Engineer: A phenylalanine sits on a helical face rich in acidic residues, on a plasmid stabilization protein from Alphaproteobacteria. That is our target, and the binder is an 80-residue miniprotein.

Target: MRLGFSPSSDRDLEDIADFIATDSPARAFTYIDEIRARCFRLLDAPNGGSPRDDLRQGLRVVPFGNYLIFYRIYPGELRIERILHGARNLAAIFDNDN

Starting binder: DEIDLAEEIREIVEAFRAFRRRARAAADDDDDDDDDDDDLDVSAIRILRRILRKLFERAGSGNPEELEEALAKELARALA

Folding the sequences together gives this model.
């Protein structure tokens, strides 16, 4: 099984790095590296995240610091869909249309 | 201080290079130029440029040409 990052999750990572760089430029890279390492560990236990079908069918979530890592499992791929700050309005972000 | 700036640049470049090493270690045989390895490098380079630009702006050169030249030099060194 392979790890993939959606285009939206790539943008989320860039935005996180940009936000952290305001406080500590070196921490921005190390924090992104830690997020990616956490994502790779999902391959060891793909079903370890909590289901969030209320946000989107098949969506799972794991926490990392103040952020939430959202992913879905596809045939042969674990795809990171979004990486969002936990205080955000998640329902609005994922669109309430079921 | 200039010491703080130089040390901070060194830390940023070190973090960037460590990031690339871990990304390469996670990828198997994707060293082909026509494959998508460049997408990971492009994303990391964009982040590095954003961080360095913020750092130089904070240092307050006040001269846009000197800032752009310093930024270009540091980017070239990080990629060398």
């Amino acid at each position: 099984m392979r790890l993939g990052f959606s285009p939206s999750s790539d943008r989320d990572l860039e935005d996180i790095a940009d936000f952290i760089a305001t406080d500590s430029p070196a921490r921005a890279f190390t924090y992104i590296d830690e997020i990616r390492a956490r994502c790779f560990r999902l391959l060891d236990a793909p079903n370890g995240g909590s289901p969030r079908d209320d946000l989107r069918q098949g969506l799972r979530v794991v926490p990392f610091g103040n952020y939430l890592i959202f992913y879905r499992i596809y045939p042969g791929e674990l795809r990171i869909e979004r990486i969002l700050h936990g205080a955000r309005n998640l329902a609005a972000i994922f669109d309430n249309d079921n | 201080d200039e010491i703080d700036l130089a040390e901070e640049i060194r830390e940023i470049v070190e973090a960037f290079r460590a990031f690339r090493r871990r990304a390469r270690a996670a990828a198997d045989d994707d060293d082909d130029d026509d494959d998508d390895d460049d997408d990971l490098d492009v994303s990391a380079i964009r982040i590095l440029r954003r961080i360095l630009r913020k750092l130089f702006e904070r240092a307050g050169s006040g001269n846009p040409e000197e800032l752009e030249e310093a930024l270009a030099k540091e980017l070239a060194r990080a990629l060398a």

How do they meet?

Analyst: Every structure and outcome here is a computed prediction, with no laboratory measurement behind it. That phenylalanine, target F29, is surrounded by I12, A15, F16 and F19 from the binder's first helix and I47, L48 and I51 from its second. Binder R22 and K54 form salt bridges with target D33 and D18, respectively.

Engineer: If we change the binder's R to F at position 46, does binding suffer?

Analyst: Yes, predicted binding suffers. R46, in the second helix, only grazes target E14, and the mutant has no reliable pose. A phenyl ring probably suits that acidic neighborhood less than a positive charge does. We keep the starting design.

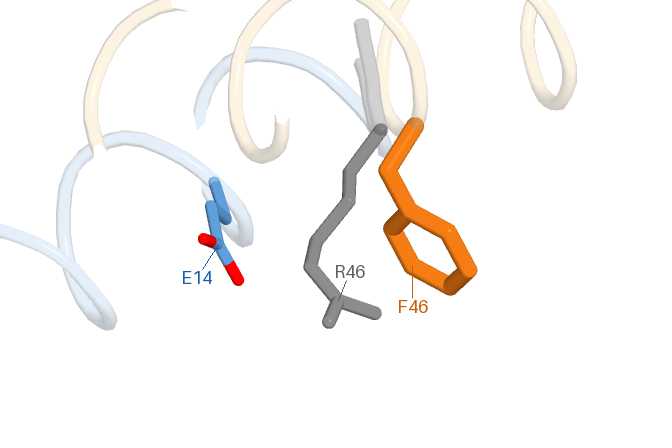
R to F at position 46 near target E14, with the old side chain gray, the new one orange and target residues blue. Only one of the repeated predictions is pictured each time, with dashes for its possible hydrogen bonds; only those that persist from model to model count as bonds in the text.

Engineer: Does F to I at position 16 gain or lose affinity?

Analyst: It loses predicted affinity, so F16 stays. This first-helix ring rests against target F29, and with isoleucine the complex becomes uncertain. A smaller, branched side chain may be unable to replace the aromatic contact.

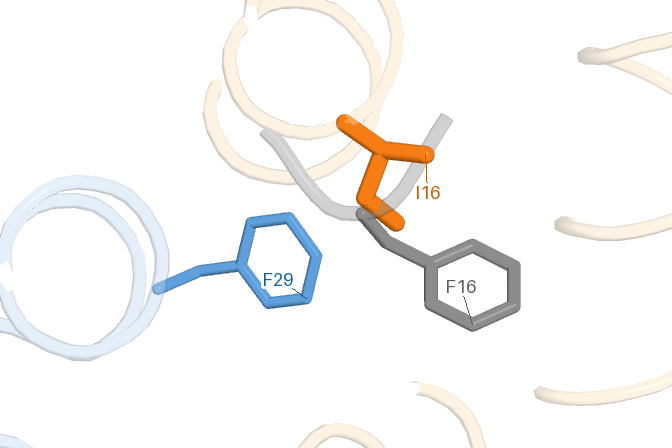
F to I at position 16, with target F29.

Engineer: Will D to Q at position 30 let the binder engage more strongly?

Analyst: Yes, more strongly in the model, making this the current lead. D30 has no lasting contact, whereas Q30 lies against target strand residues R2 and L3 and hydrogen bonds to the L3 backbone. A longer, neutral amide plausibly suits that strand better. Elsewhere, binder R46 gains a salt bridge to target E14, while binder R22 loses its packing against target D33.

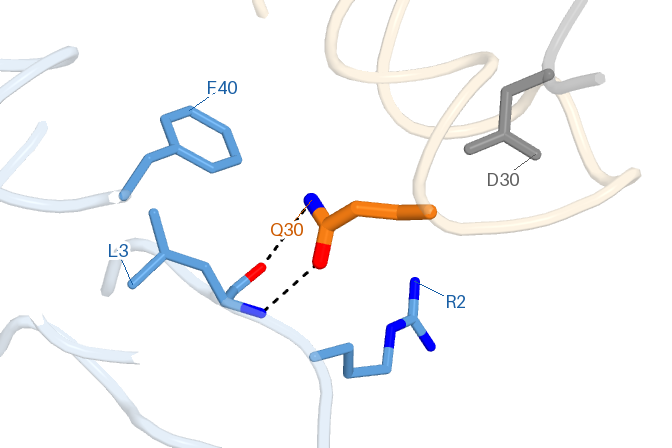
D to Q at position 30, with target R2, L3 and F40 and the old binder overlaid on the new pose.

Engineer: Claim: the mutant with I to V at position 51 and the current lead bind about equally. True or false?

Analyst: True, as predicted. The shorter second-helix side chain lets go of target A21 but keeps P25 and F29, which apparently suffices. Binder I47 also loses target A17. We retain I51.

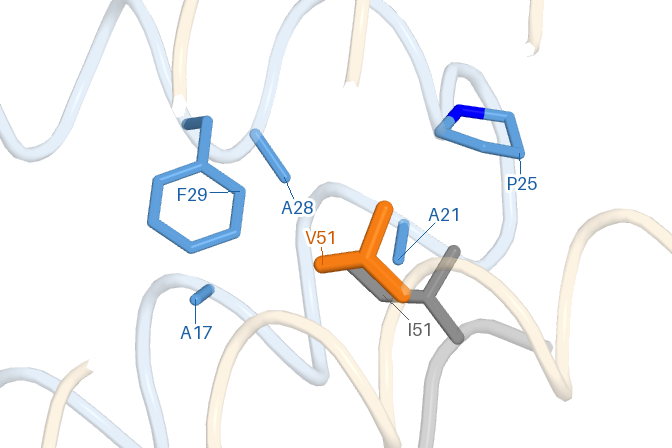
I to V at position 51, with target A17, A21, P25, A28 and F29.

Engineer: Tell me if A to L at position 23 compromises binding.

Analyst: It doesn't; it strengthens predicted binding and is carried forward. In the first helix, alanine hardly reaches target R36, while leucine settles against it, probably using the arginine's hydrocarbon stem. The gain comes despite lost links elsewhere, from binder I12 to target A26, binder D36 to target R2 and binder S43 to target E14.

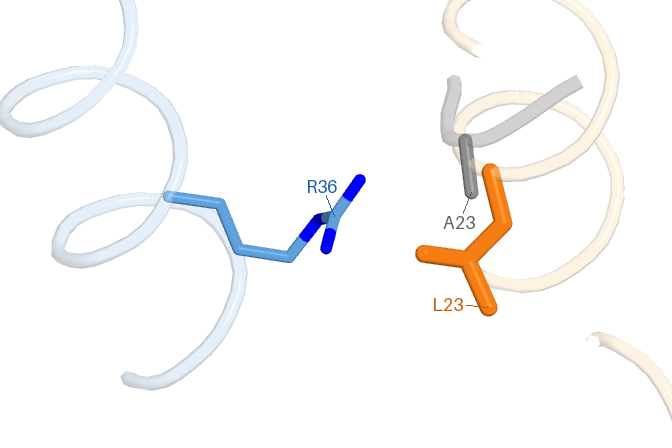
A to L at position 23, with target R36.

Engineer: Would A to Y at position 44 hurt binding?

Analyst: Yes, predicted binding suffers badly, and we drop it. A44, in the second helix, just brushes target F29, and tyrosine leaves no dependable pose. There is probably too little room for a ring.

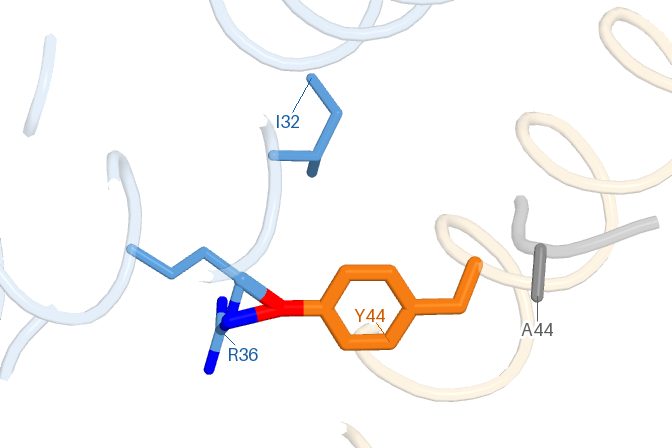
A to Y at position 44, with target I32 and R36.

Engineer: Take I to V at position 12 with A to V at position 26. Is affinity gained or lost?

Analyst: Neither; computed affinity is conserved, and the current lead stands. V12 keeps target P25 and adds target A26, while V26 touches target F40 as alanine does. Binder D32 and S43 gain polar links to target R2 and E14, but binder Q30 loses its packing on target L3. These shifts may offset one another.

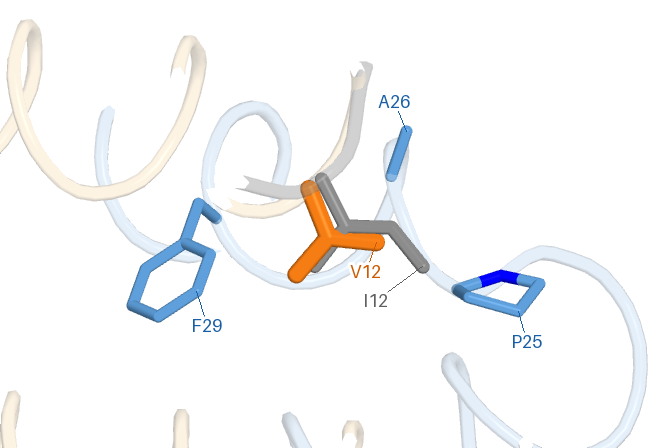
I to V at position 12, with target P25, A26 and F29.

Engineer: Will A to D at position 26 give stronger engagement?

Analyst: Yes, the prediction is stronger, and this becomes the current lead. Aspartate keeps the first helix's contact with target F40 and adds a salt bridge to target R36. That charge pairing, which neither alanine nor valine can offer, likely explains the gain. Binder S43 also recovers its hydrogen bond to target E14.

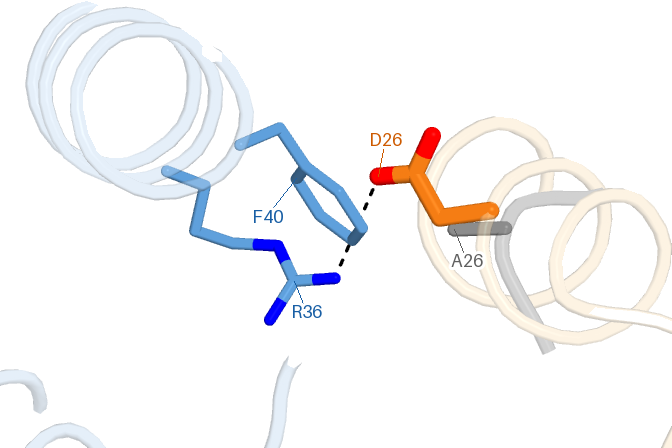
A to D at position 26, with target R36 and F40.

Engineer: Claim: R to D at position 46 plus I to L at position 51 leaves binding about equal. True or false?

Analyst: False; the mutant is predicted to bind far worse, with no trustworthy pose, and is set aside. R46 pairs with target E14, which aspartate should repel. Leucine may also fit poorly where I51 meets target A21, P25, A28 and F29. Their shares cannot be separated.

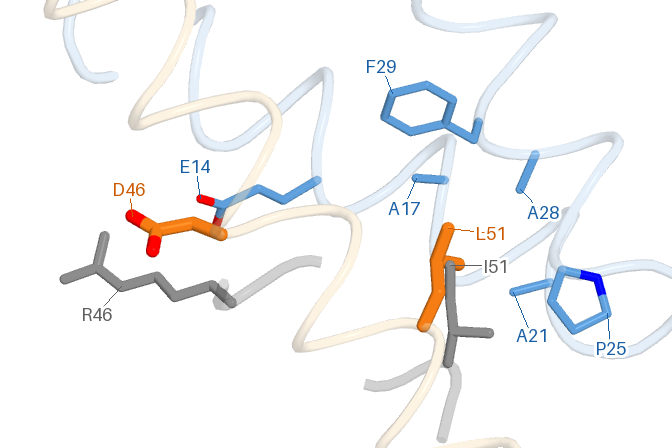
I to L at position 51 and R to D at position 46, with target E14, A17, A21, P25, A28 and F29.

Engineer: Does R to K at position 50 compromise binding?

Analyst: No, modelled binding is intact. R50, in the second helix, forms salt bridges with target D15 and D18; lysine merely rests against D18. Those bridges seem dispensable, at least while the positive charge remains. R50 stays.

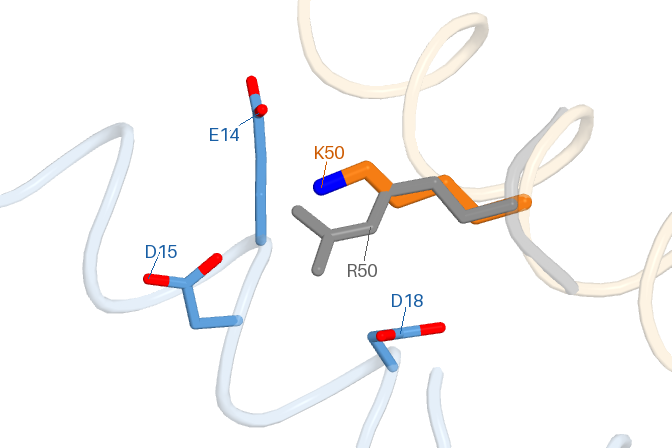
R to K at position 50, with target E14, D15 and D18.

Engineer: With A to P at position 6, would binding suffer?

Analyst: No, it is expected to hold steady. Neither residue makes lasting target contact. Proline disrupts helices, but may be tolerated this early in the first one. It is not carried forward.

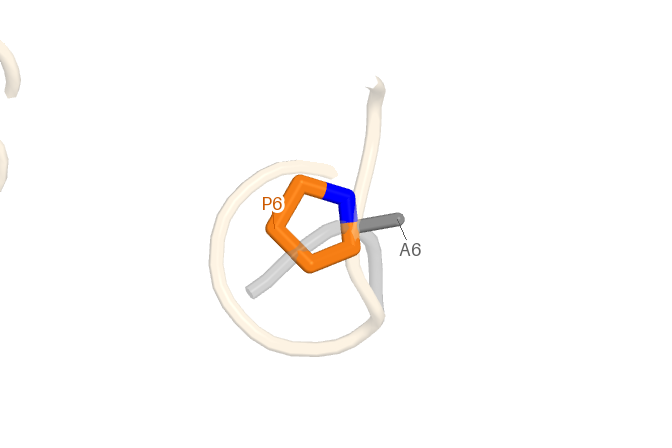
A to P at position 6, with no target residue near enough to show.

Engineer: Explain whether I to V at position 12 with E to K at position 57 gains or loses affinity.

Analyst: It gains predicted affinity, and both mutations are kept. V12 adds target A26 to its P25 contact, and binder L55 now reaches P25 too, though binder I51 loses target A28. Position 57, in the second helix, has no stable contact either way, but lysine could complement the acidic face from a distance. Neither mutation is tested alone, so the credit is unresolved.

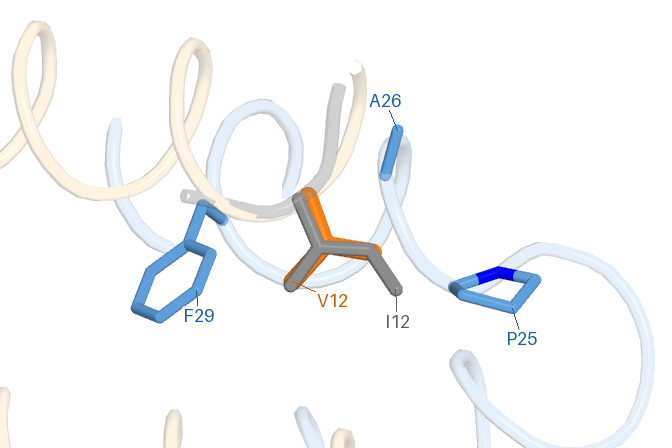
I to V at position 12, with target P25, A26 and F29.

Engineer: Will F to I at position 16 plus I to V at position 51 strengthen engagement?

Analyst: No, predicted binding is much weaker, and both are discarded. F16 and I51 each touch target F29, and the mutant has no convincing pose. The earlier single mutants point toward the lost ring, though trimming both may compound the damage.

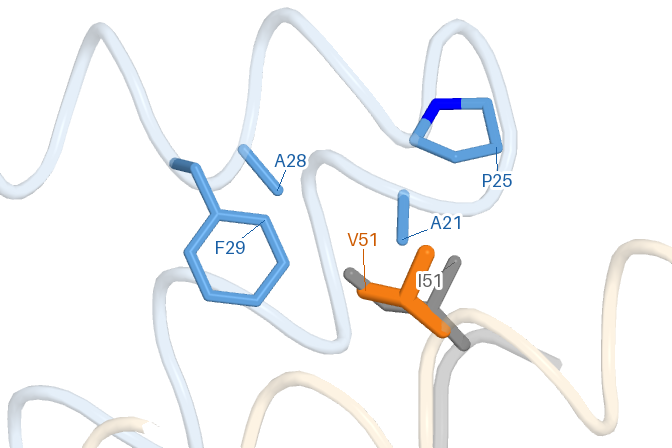
I to V at position 51, with target A21, P25, A28 and F29.

Engineer: Claim: V to F at position 12 binds about as well as the current lead. True or false?

Analyst: False; it binds far worse in the model, so V12 stays. The ring keeps target P25 and trades target A26 for F29. Binder I51 and K54 gain contacts, but binder F19, S43 and I47 lose target D33, E14 and A17, respectively. The bulk may shift the binder out of its preferred seating.

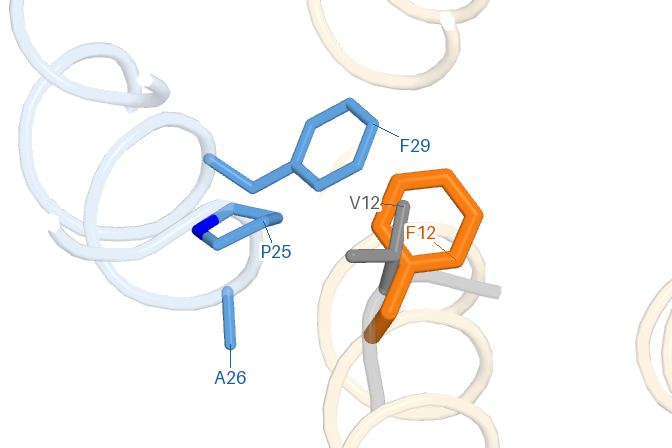
V to F at position 12, with target P25, A26 and F29.

Engineer: Tell me if F to M at position 19 with R to Y at position 22 compromises binding.

Analyst: Yes, severely by prediction, and we keep neither. In the first helix, F19 spans target F29, I32, D33 and R36, while R22 pairs with D33. The mutant cannot be placed reliably. Losing the broad ring, the charge or both could be responsible.

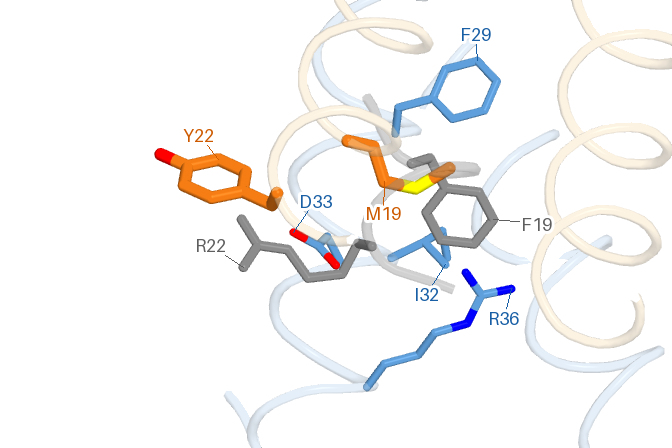
F to M at position 19 and R to Y at position 22, with target F29, I32, D33 and R36.

Engineer: If we make S to F at position 43 and I to V at position 51, does binding suffer?

Analyst: No, predicted binding improves, giving a new current lead. In the second helix, S43's hydrogen bond to target E14 gives way to a ring lying across D10, L13 and E14. V51 retains target A21, P25 and F29. Binder K54 trades packing on target D18 for hydrogen bonds to its backbone and to T22, and binder R58 bonds to the target's D23 backbone. Valine alone is neutral in an earlier design, which suggests the added ring matters without proving it.

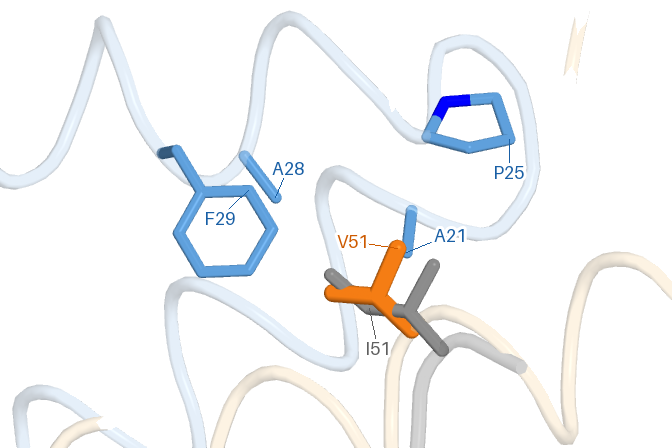
I to V at position 51, with target A21, P25, A28 and F29.

Engineer: In this design, does R to K at position 50 gain or lose affinity?

Analyst: Neither; predicted affinity is conserved. Lysine keeps target D18 but gives up the E14 contact and D15 salt bridge, while binder K54 gains packing against target T22. Either positive residue seems adequate, and R50 remains.

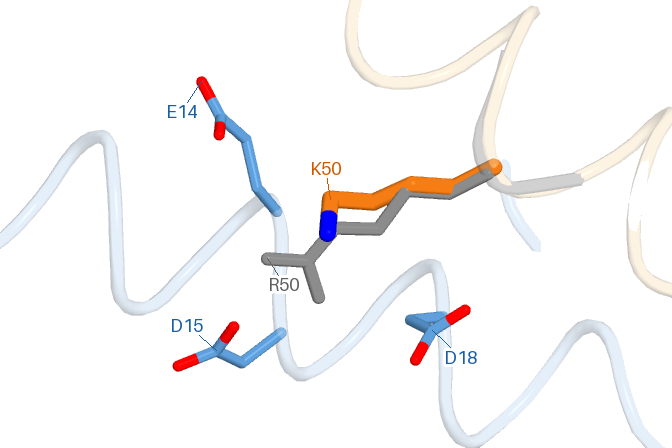
R to K at position 50, with target E14, D15 and D18.

Engineer: Will A to R at position 70 let the binder engage more strongly?

Analyst: No, about as strongly in the model. This third-helix position has no persistent target contact with either residue, so the current lead is unchanged.

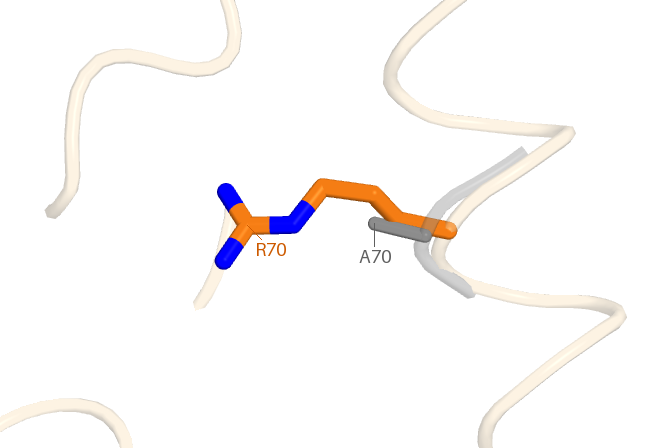
A to R at position 70, with no target residue near enough to show.

Engineer: Claim: A to Q at position 25 leaves binding about equal. True or false?

Analyst: True, by prediction. Although it neighbors binder D26 in the first helix, neither side chain here engages the target consistently. We keep alanine.

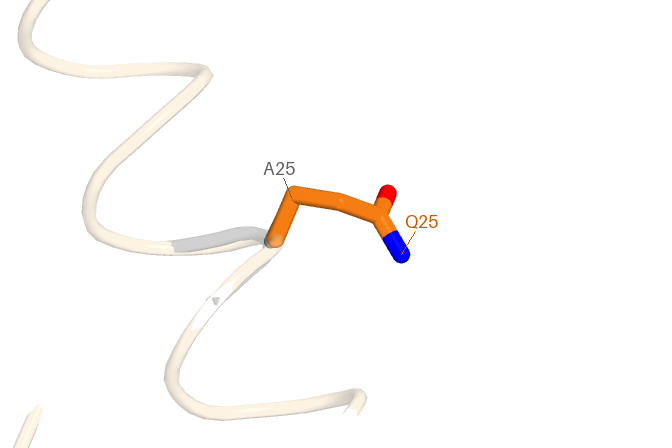
A to Q at position 25, with no target residue near enough to show.

Engineer: Which design is best overall?

Analyst: The current lead, carrying V12, L23, D26, Q30, F43, V51 and K57. It is predicted to bind far better than the start, with a confidently modelled interface.

Its sequence: DEIDLAEEIREVVEAFRAFRRRLRADADDQDDDDDDDDDLDVFAIRILRRVLRKLFKRAGSGNPEELEEALAKELARALA

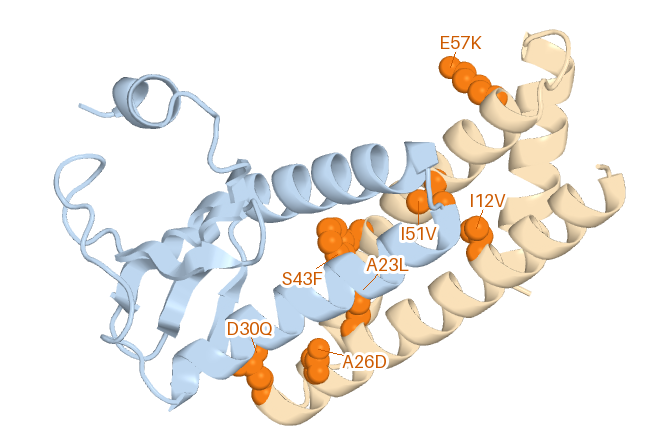
The final complex, with the target pale blue, the binder pale orange and side chains that differ from the start as orange spheres.

Engineer: What does this target want from a binder?

Analyst: The predictions favor a close-fitting hydrophobic core around target F29 and P25: rings at binder positions 16 and 19, and aliphatic side chains at 12, 47, 48 and 51. At one edge, they favor leucine at 23 and aspartate at 26 against target R36, with glutamine at 30 bonding to the L3 backbone. At the other, the best design lays F43 across target D10, L13 and E14.

Positive binder residues at 22, 46, 50 and 54 face the target's acids, although R46 also sits near the like charge of target R11, and 50 accepts arginine or lysine. The predictions disfavor large rings at 12 or 44, isoleucine at 16 and phenylalanine at 46. They also warn against replacing F19 and R22 together, or combining aspartate at 46 with leucine at 51.